A binder for this bacterial methyltransferase has to recognise a chemically mixed surface. The site combines a β-strand edge, whose backbone offers hydrogen bonds, with methionine-rich and aromatic patches bordered by charged side chains. The problem is to cover the nonpolar surface without leaving polar groups unpartnered.

Target sequence: MFRRVWDWLAPGGDFVFSCEHPVFTAEGSQEWYPGPGGAPLHWPVDRYFTEGRRTARFLGCDVVKYHHTLTTYVQTLLETGFVLKALVEPKPDPRLMDVPGMADELRRPMMLLLSAHKPE

Starting binder, a 77-residue miniprotein: GEFIVFDFDGRHIYAFKESSEDVIRLFEQIYNDALAKFLRRAPRSGRSRPGPYDDFMRLFREELAEIIRRLREEERR

Predicted complex (target, then binder):
């Protein structure tokens, strides 16, 4: 995957890669562990170092999801030859905290964003 | 600049020749817009948890792909 982008990208170019965050994908259910009244108690992280297929909870859709560690994403970029420019974990905008449930979205990341540079 | 979107195993790669800082900012904006929509639409069947997060992922990917498609069309013109 990253080798295909490397081959396409002109020297001096950048790219941005997004994926589901390893914290989000590790356990696989992609559901909060329920507390009293069904409240979001904890986001489960399990099998983190067992990379590979995960069964996502979805209805009527047969989408295969994969779990990789943060090390795998970052080291594969570096070993391909890219210079890492940024690593970003998107988080709720403070201006949106009125939205019910938004505060819980600060308790774990869902997306990982990497920005990489192909040297001249 | 030029950019390409690759969709592989539910992962998206966005290759850009423009400022990556602006692309990151756009990504964060779309993330928050989709998240707010998801949380406002989530079923609340007497529980305080939102619905399936796959619905959020679909909303996010659809909005992102639409914006990238528009940017590609504008660049070609």

Every structure and outcome here comes from computation, not from a binding assay. Each design mutates the best binder so far, called the parent, and is compared with it.

## Design 1: Glu2→Pro

For the Glu2→Pro variant, the predicted binding affinity improves. Glu2, in the binder's N-terminal loop, only grazes target Trp8, whereas proline rests against target Gly13. Its ring restricts the backbone and may steady this end of the chain. This design becomes the parent.

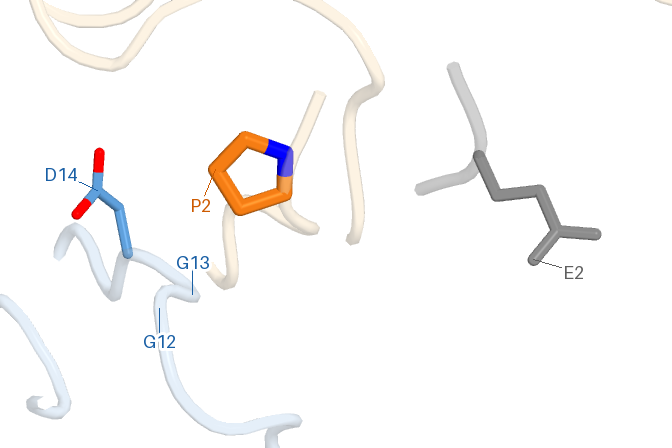
Glu2→Pro beside target Gly12, Gly13 and Asp14, with the old side chain gray, the new one orange and target residues blue. In every panel, a dashed line is a polar contact in that particular model; only those that persist from model to model count as bonds in the text.

## Design 2: Asn32→Leu/Phe60→Tyr

Asn32→Leu/Phe60→Tyr is predicted to bind worse. Asn32, in the binder's first helix, hydrogen-bonds to the backbone of target Lys91 and Asp93. Leucine cannot, and keeps only a contact with target Pro92. Tyr60, in the second helix, gains a hydrogen bond to target Ser18. Losing the amide is a plausible cause, although neither mutation is tested alone.

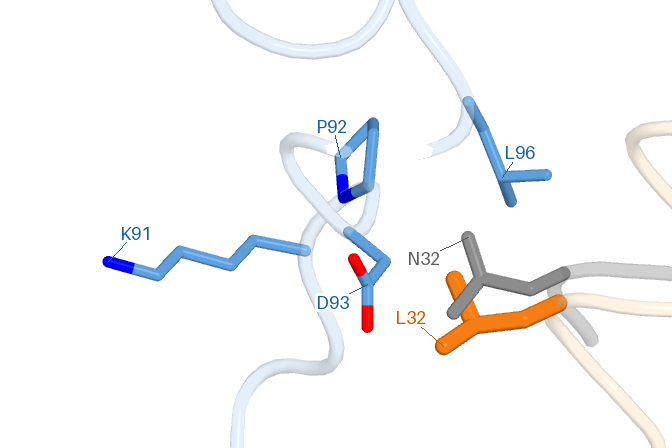
Asn32→Leu with target Lys91, Pro92, Asp93 and Leu96.

## Design 3: Ser48→Met/Tyr53→Gln

With Ser48→Met/Tyr53→Gln, modelled binding weakens. Tyr53, in the second helix, lies among target Phe24, Trp43 and Met110 and hydrogen-bonds to target Trp32 and Glu105. Glutamine makes none of these interactions. In the preceding loop, Met48 trades serine's hydrogen bond to the target Gly37 backbone for contact with Met110. The vacated aromatic pocket probably costs more, but the effects are not separated.

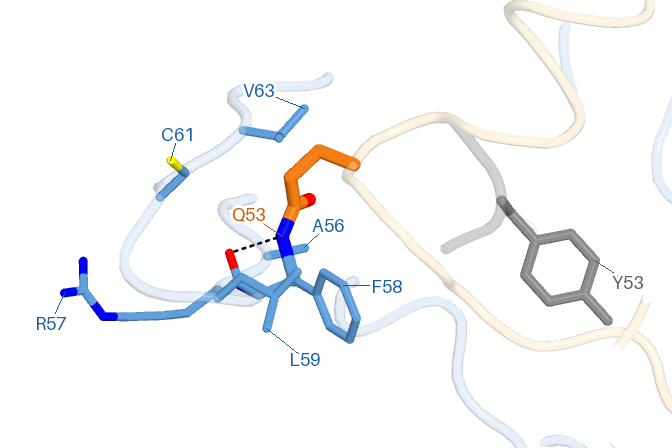
Tyr53→Gln near target Phe58 and Val63, with the old binder overlaid on the new pose.

## Design 4: Val23→Ile

When Val23→Ile is introduced into the parent, predicted binding holds steady. Both side chains only brush target Val16 from the first helix, so the added carbon seems to find little to cover. The parent is kept.

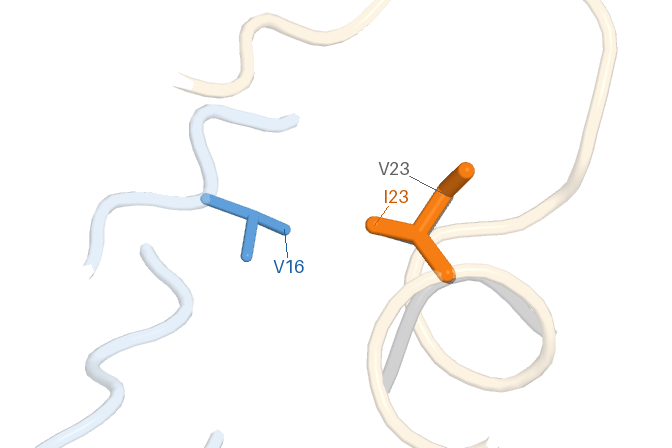
Val23→Ile beside target Val16.

## Design 5: Met57→Phe

For Met57→Phe, the computed affinity is about the same. Methionine in the second helix touches target Glu20, Phe24 and Met111; the ring keeps Glu20 and Phe24 but lets go of Met111. Either large nonpolar residue appears acceptable, and methionine stays in the parent.

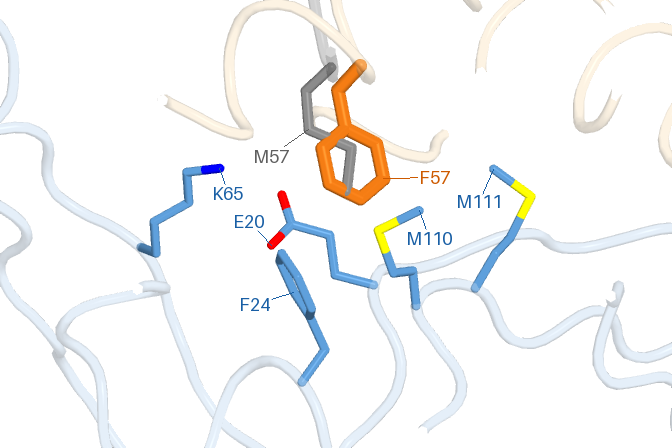
Met57→Phe with target Glu20, Phe24 and Met111.

## Design 6: Asp7→Tyr/Phe27→Tyr

Asp7→Tyr/Phe27→Tyr is expected to leave binding unchanged. In the parent's model, the binder's first strand pairs with the target's strand edge. There Tyr7 adds contact with target Phe17 and backbone pairing with Val16. Tyr27, in the first helix, gains a hydrogen bond to target Ser18 but loses Met111. The new contacts bring no net advantage.

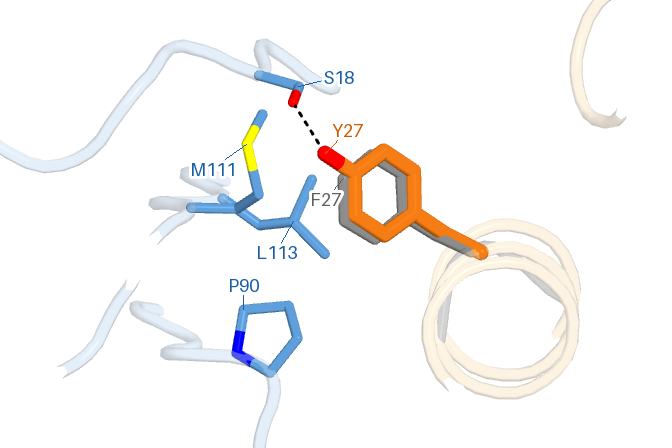
Phe27→Tyr with target Ser18, Pro90, Met111 and Leu113.

## Design 7: Asp7→Tyr/Arg49→Tyr

With Asp7→Tyr/Arg49→Tyr, binding is predicted to weaken. Loop residue Arg49 hydrogen-bonds to the target Gly38 backbone and lies against Pro40, while tyrosine contacts target Trp32 instead. This time Tyr7 hardly reaches the target, and the first strand loses backbone bonds to target Asp14 and Ser18. The loosened strand may matter as much as the altered loop.

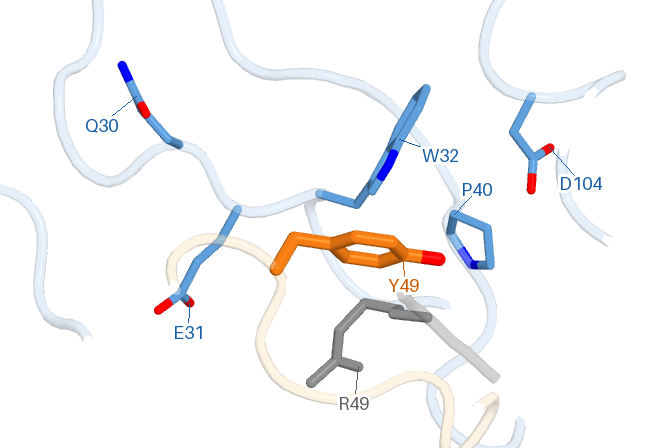
Arg49→Tyr near target Trp32 and Pro40, with the old binder overlaid on the new pose.

## Design 8: Phe27→Leu

When Phe27→Leu enters the parent, modelled binding holds steady. The ring spans target Ser18, Pro90, Met111 and Leu113, and leucine retains only Leu113. Binder Phe60 picks up target Met111, which may compensate. Evidently an aromatic ring is not essential here.

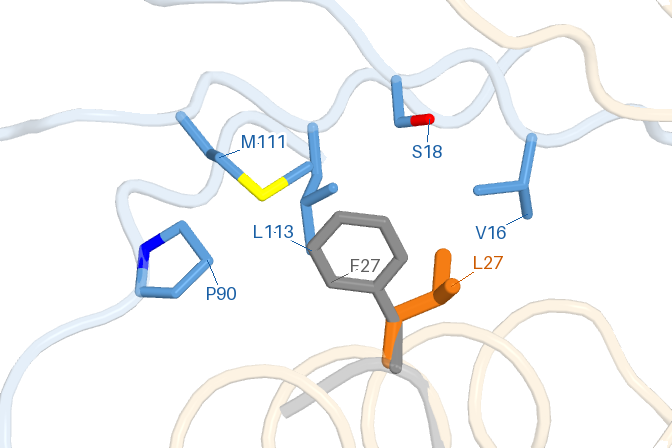
Phe27→Leu with target Ser18, Pro90, Met111 and Leu113.

## Design 9: Ile24→Val

For the Ile24→Val variant, predicted affinity is essentially unchanged. From the first helix, valine reaches target Val88 and Leu113 just as isoleucine does, so the smaller branched side chain seems sufficient for this patch.

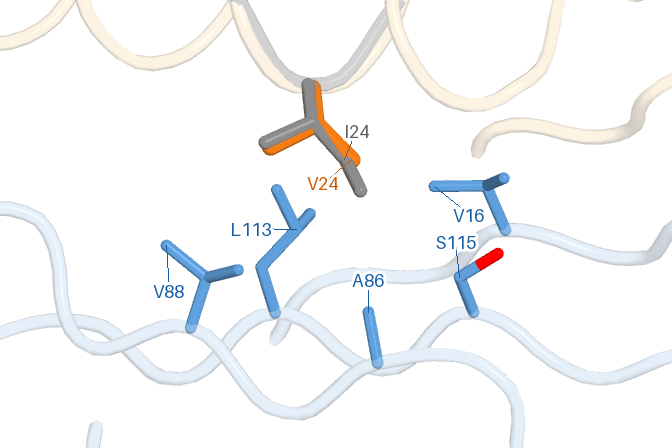
Ile24→Val with target Val88 and Leu113.

## Design 10: Val23→Phe/Phe56→Tyr

Val23→Phe/Phe56→Tyr brings no expected change in binding. Phe23 gives up valine's faint touch on target Val16 and finds no lasting partner. In the second helix, Tyr56 lies on target Met110 as phenylalanine does, without a hydrogen bond for its hydroxyl.

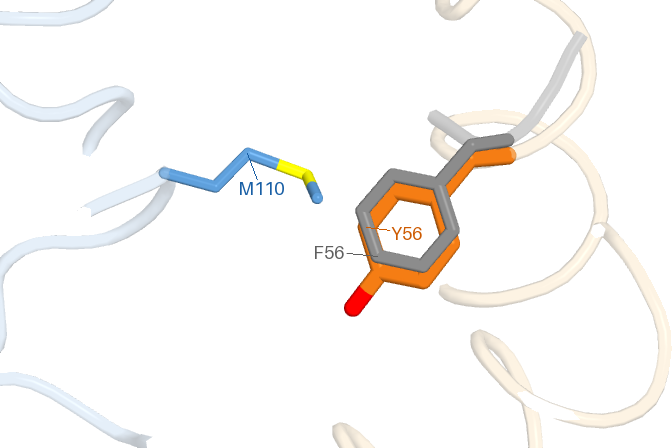
Phe56→Tyr against target Met110.

## Design 11: Leu35→Met/Leu39→Ile

With Leu35→Met/Leu39→Ile, computed binding weakens. Both first-helix positions keep their target partners: Met102, Glu105 and Met110 for residue 35, and Val99, Gly101 and Met102 for residue 39. However, the binder shifts, and its first strand loses backbone pairing with target Asp14. Changes in side-chain shape may be felt far away, though the local contacts do not explain the decline.

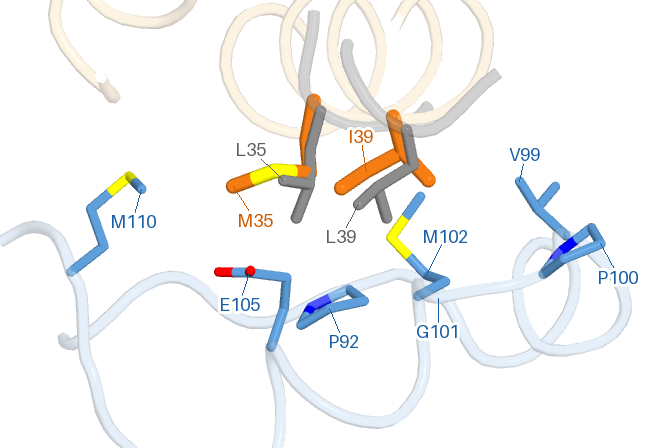
Leu35→Met/Leu39→Ile with target Val99, Gly101, Met102, Glu105 and Met110.

## Design 12: Phe6→Leu/Phe27→Ile

When the parent receives Phe6→Leu/Phe27→Ile, predicted binding stays level. Phe6, on the first strand, pairs with target Val16 and covers Ser18 and Leu113, while leucine makes only glancing contact. Ile27 keeps just target Leu113, and binder Phe60 again takes up target Met111. The region tolerates smaller hydrophobic residues, for reasons the contacts only partly explain.

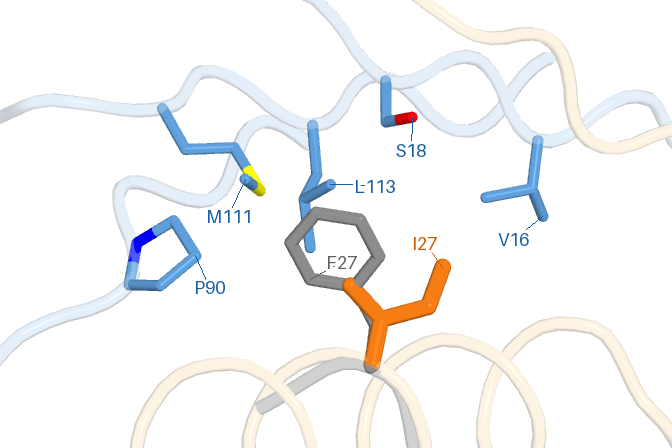
Phe27→Ile with target Ser18, Pro90, Met111 and Leu113.

## Design 13: Ile4→Val/Asp7→Val

For Ile4→Val/Asp7→Val, the modelled affinity improves. Asp7 touches target Met1 and pairs with Ser18. Val7 also reaches target Phe15 and Phe17 and extends the backbone pairing to Val16. Val4 largely withdraws from target Asp14 and Val16, while binder Pro2 gains a backbone bond to target Ala10.

Valine favors β-strands and suits this nonpolar patch better than a carboxylate, a reasonable explanation even though the credit cannot be divided between the mutations. This design becomes the parent.

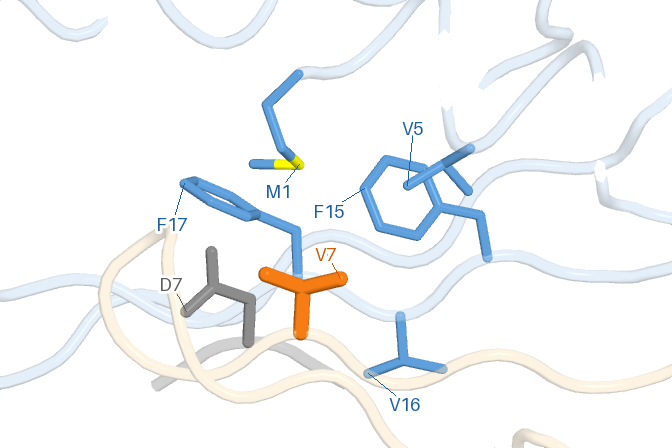
Asp7→Val with target Met1, Phe15, Val16 and Phe17.

## Design 14: Tyr53→Phe

Tyr53→Phe is expected to weaken binding. Removing just the hydroxyl abolishes hydrogen bonds to target Trp32, Glu105 and Arg108. The ring still contacts target Phe24 and Met110, and now Glu20, but leaves Trp43. This single mutation suggests that the pocket needs a polar tip as well as aromatic bulk.

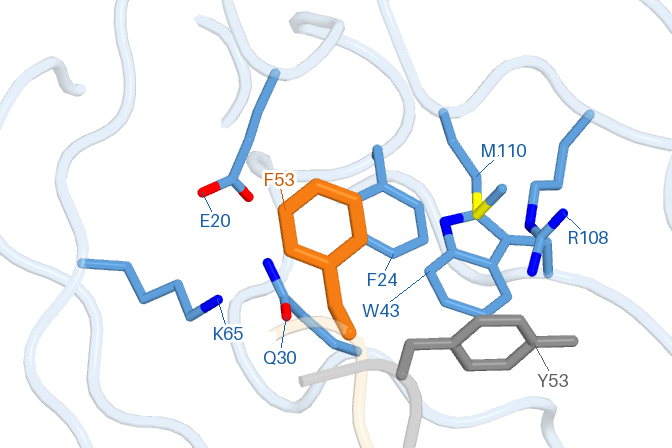
Tyr53→Phe with target Glu20, Phe24, Trp43, Arg108 and Met110.

## Design 15: Val7→Leu/Arg49→Leu

With Val7→Leu/Arg49→Leu, predicted binding holds steady. Leu7 preserves valine's strand pairing and contacts and adds target Phe2. Leu49 loses target Pro40 and only skims Trp32. Unless a gain masks a loss, either aliphatic residue serves at position 7 and the arginine is dispensable.

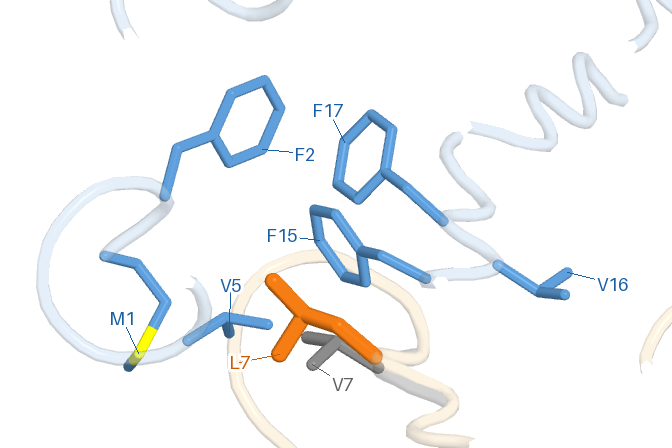
Val7→Leu with target Met1, Phe2, Phe15 and Phe17.

## Design 16: Arg40→Tyr

When Arg40→Tyr is introduced, computed binding is about the same. Arginine leans on target Val99 from the first helix, and tyrosine makes no persistent contact, implying that this position contributes little.

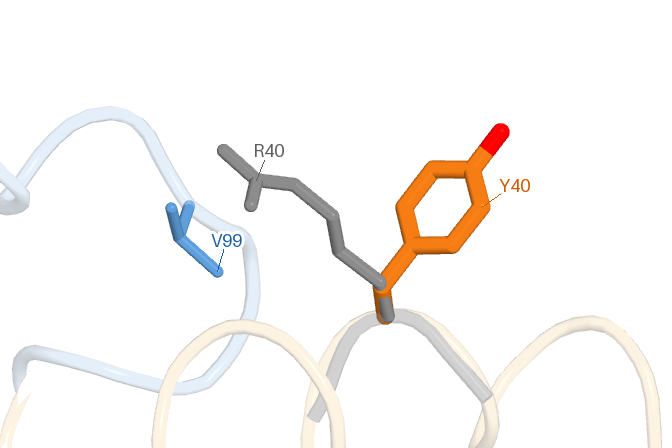
Arg40→Tyr near target Val99.

## Design 17: Phe3→His/Met57→Phe

For the Phe3→His/Met57→Phe variant, predicted affinity improves. His3, in the N-terminal loop, retains contact with target Ala10 and backbone pairing with Asp14. Phe57 keeps target Glu20 and Met111 and adds Phe24, while binder Phe56 and Phe60 also close on that methionine.

The aromatic cluster may explain the gain. Yet Met57→Phe alone is neutral in an earlier parent, so His3 or the intervening strand mutations may be needed. This design becomes the parent.

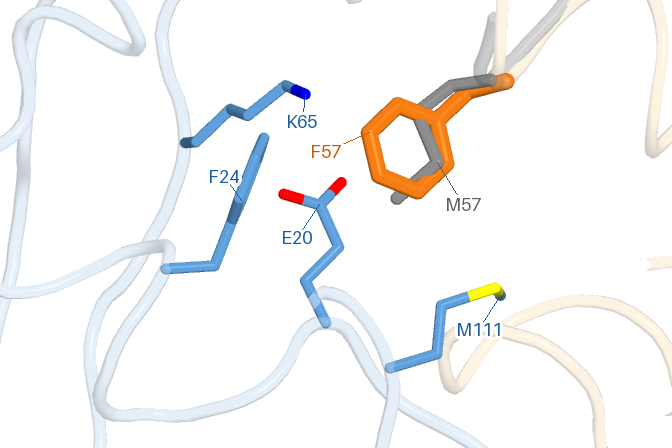
Met57→Phe with target Glu20, Phe24 and Met111.

## Design 18: Ser20→Asn/Phe56→Tyr

The prediction for Ser20→Asn/Phe56→Tyr is weaker binding. Ser20, in the first helix, hydrogen-bonds to target Asp14 and Lys85. The longer asparagine bonds to target Ser115 instead, and binder Glu21 loses its salt bridge to target Lys85. Tyr56 retains target Met110 and Met111 and is tolerated in design 10, making position 20 the likelier cause.

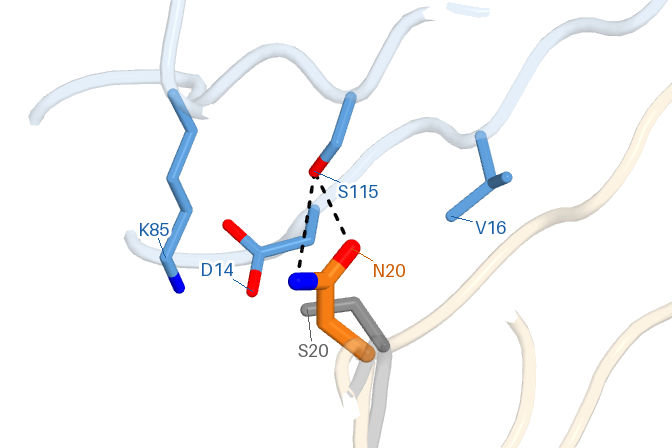
Ser20→Asn with target Asp14, Lys85 and Ser115.

## Design 19: Ser20→Gly/Tyr53→Val

With Ser20→Gly/Tyr53→Val, modelled binding weakens sharply. Glycine forfeits the hydrogen bonds to target Asp14 and Lys85. Valine loses all of tyrosine's hydrogen bonds and touches only target Phe24. Stripping two separate polar anchors at once probably accounts for the size of the drop.

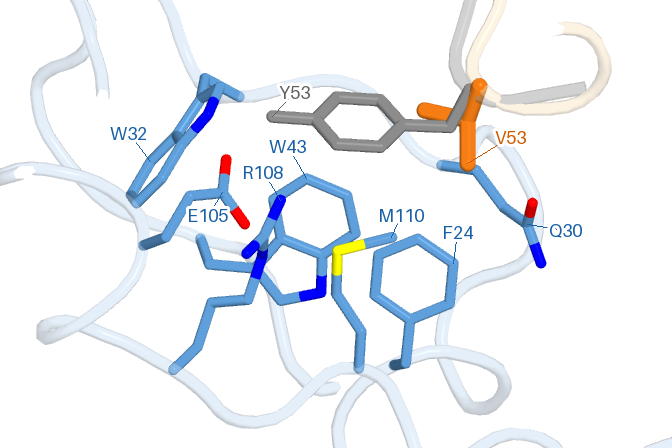
Tyr53→Val with target Phe24, Trp32, Trp43, Glu105, Arg108 and Met110.

## What this target wants

The best binder is design 17, which carries Glu2→Pro/Phe3→His/Ile4→Val/Asp7→Val/Met57→Phe. It is predicted to bind far better than the starting design, with a confidently modelled interface.

Final sequence: GPHVVFVFDGRHIYAFKESSEDVIRLFEQIYNDALAKFLRRAPRSGRSRPGPYDDFFRLFREELAEIIRRLREEERR

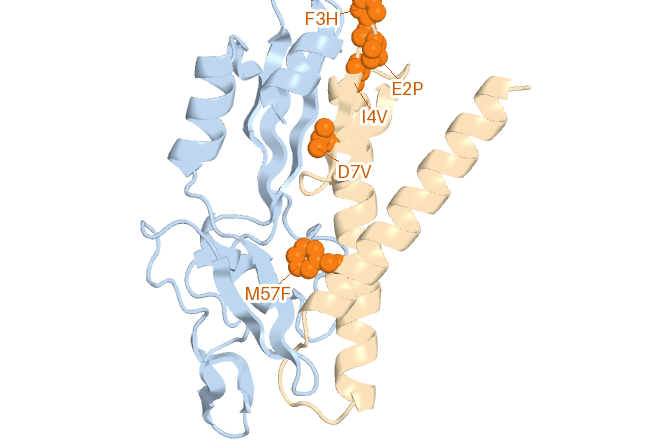
The final complex, with the target pale blue, the binder pale orange and side chains that differ from the start as orange spheres.

The predictions favor a first strand paired with target Asp14, Val16 and Ser18, preceded by proline at binder position 2. At position 7 they favor valine or leucine facing target Met1, Phe15 and Phe17.

The clearest preference is for binder Tyr53, whose ring fills a nonpolar pocket while its hydroxyl bonds to target Trp32, Glu105 and Arg108. Every design that replaces it is predicted to fare worse. Paired mutations also support keeping binder Ser20 for target Asp14 and Lys85, and binder Asn32 for the backbone of target Lys91 and Asp93.

Between these anchors, the models favor hydrophobic cover: binder positions 24 and 27 over target Leu113, and aromatic residues at 56, 57 and 60 around target Met111. Positions 24 and 27 accept smaller side chains, while 23 and 40 offer little to gain. The changes to avoid are those that remove the polar anchors or loosen the strand pairing, including the joint replacement of binder Leu35 and Leu39, which shifts the pose despite looking conservative.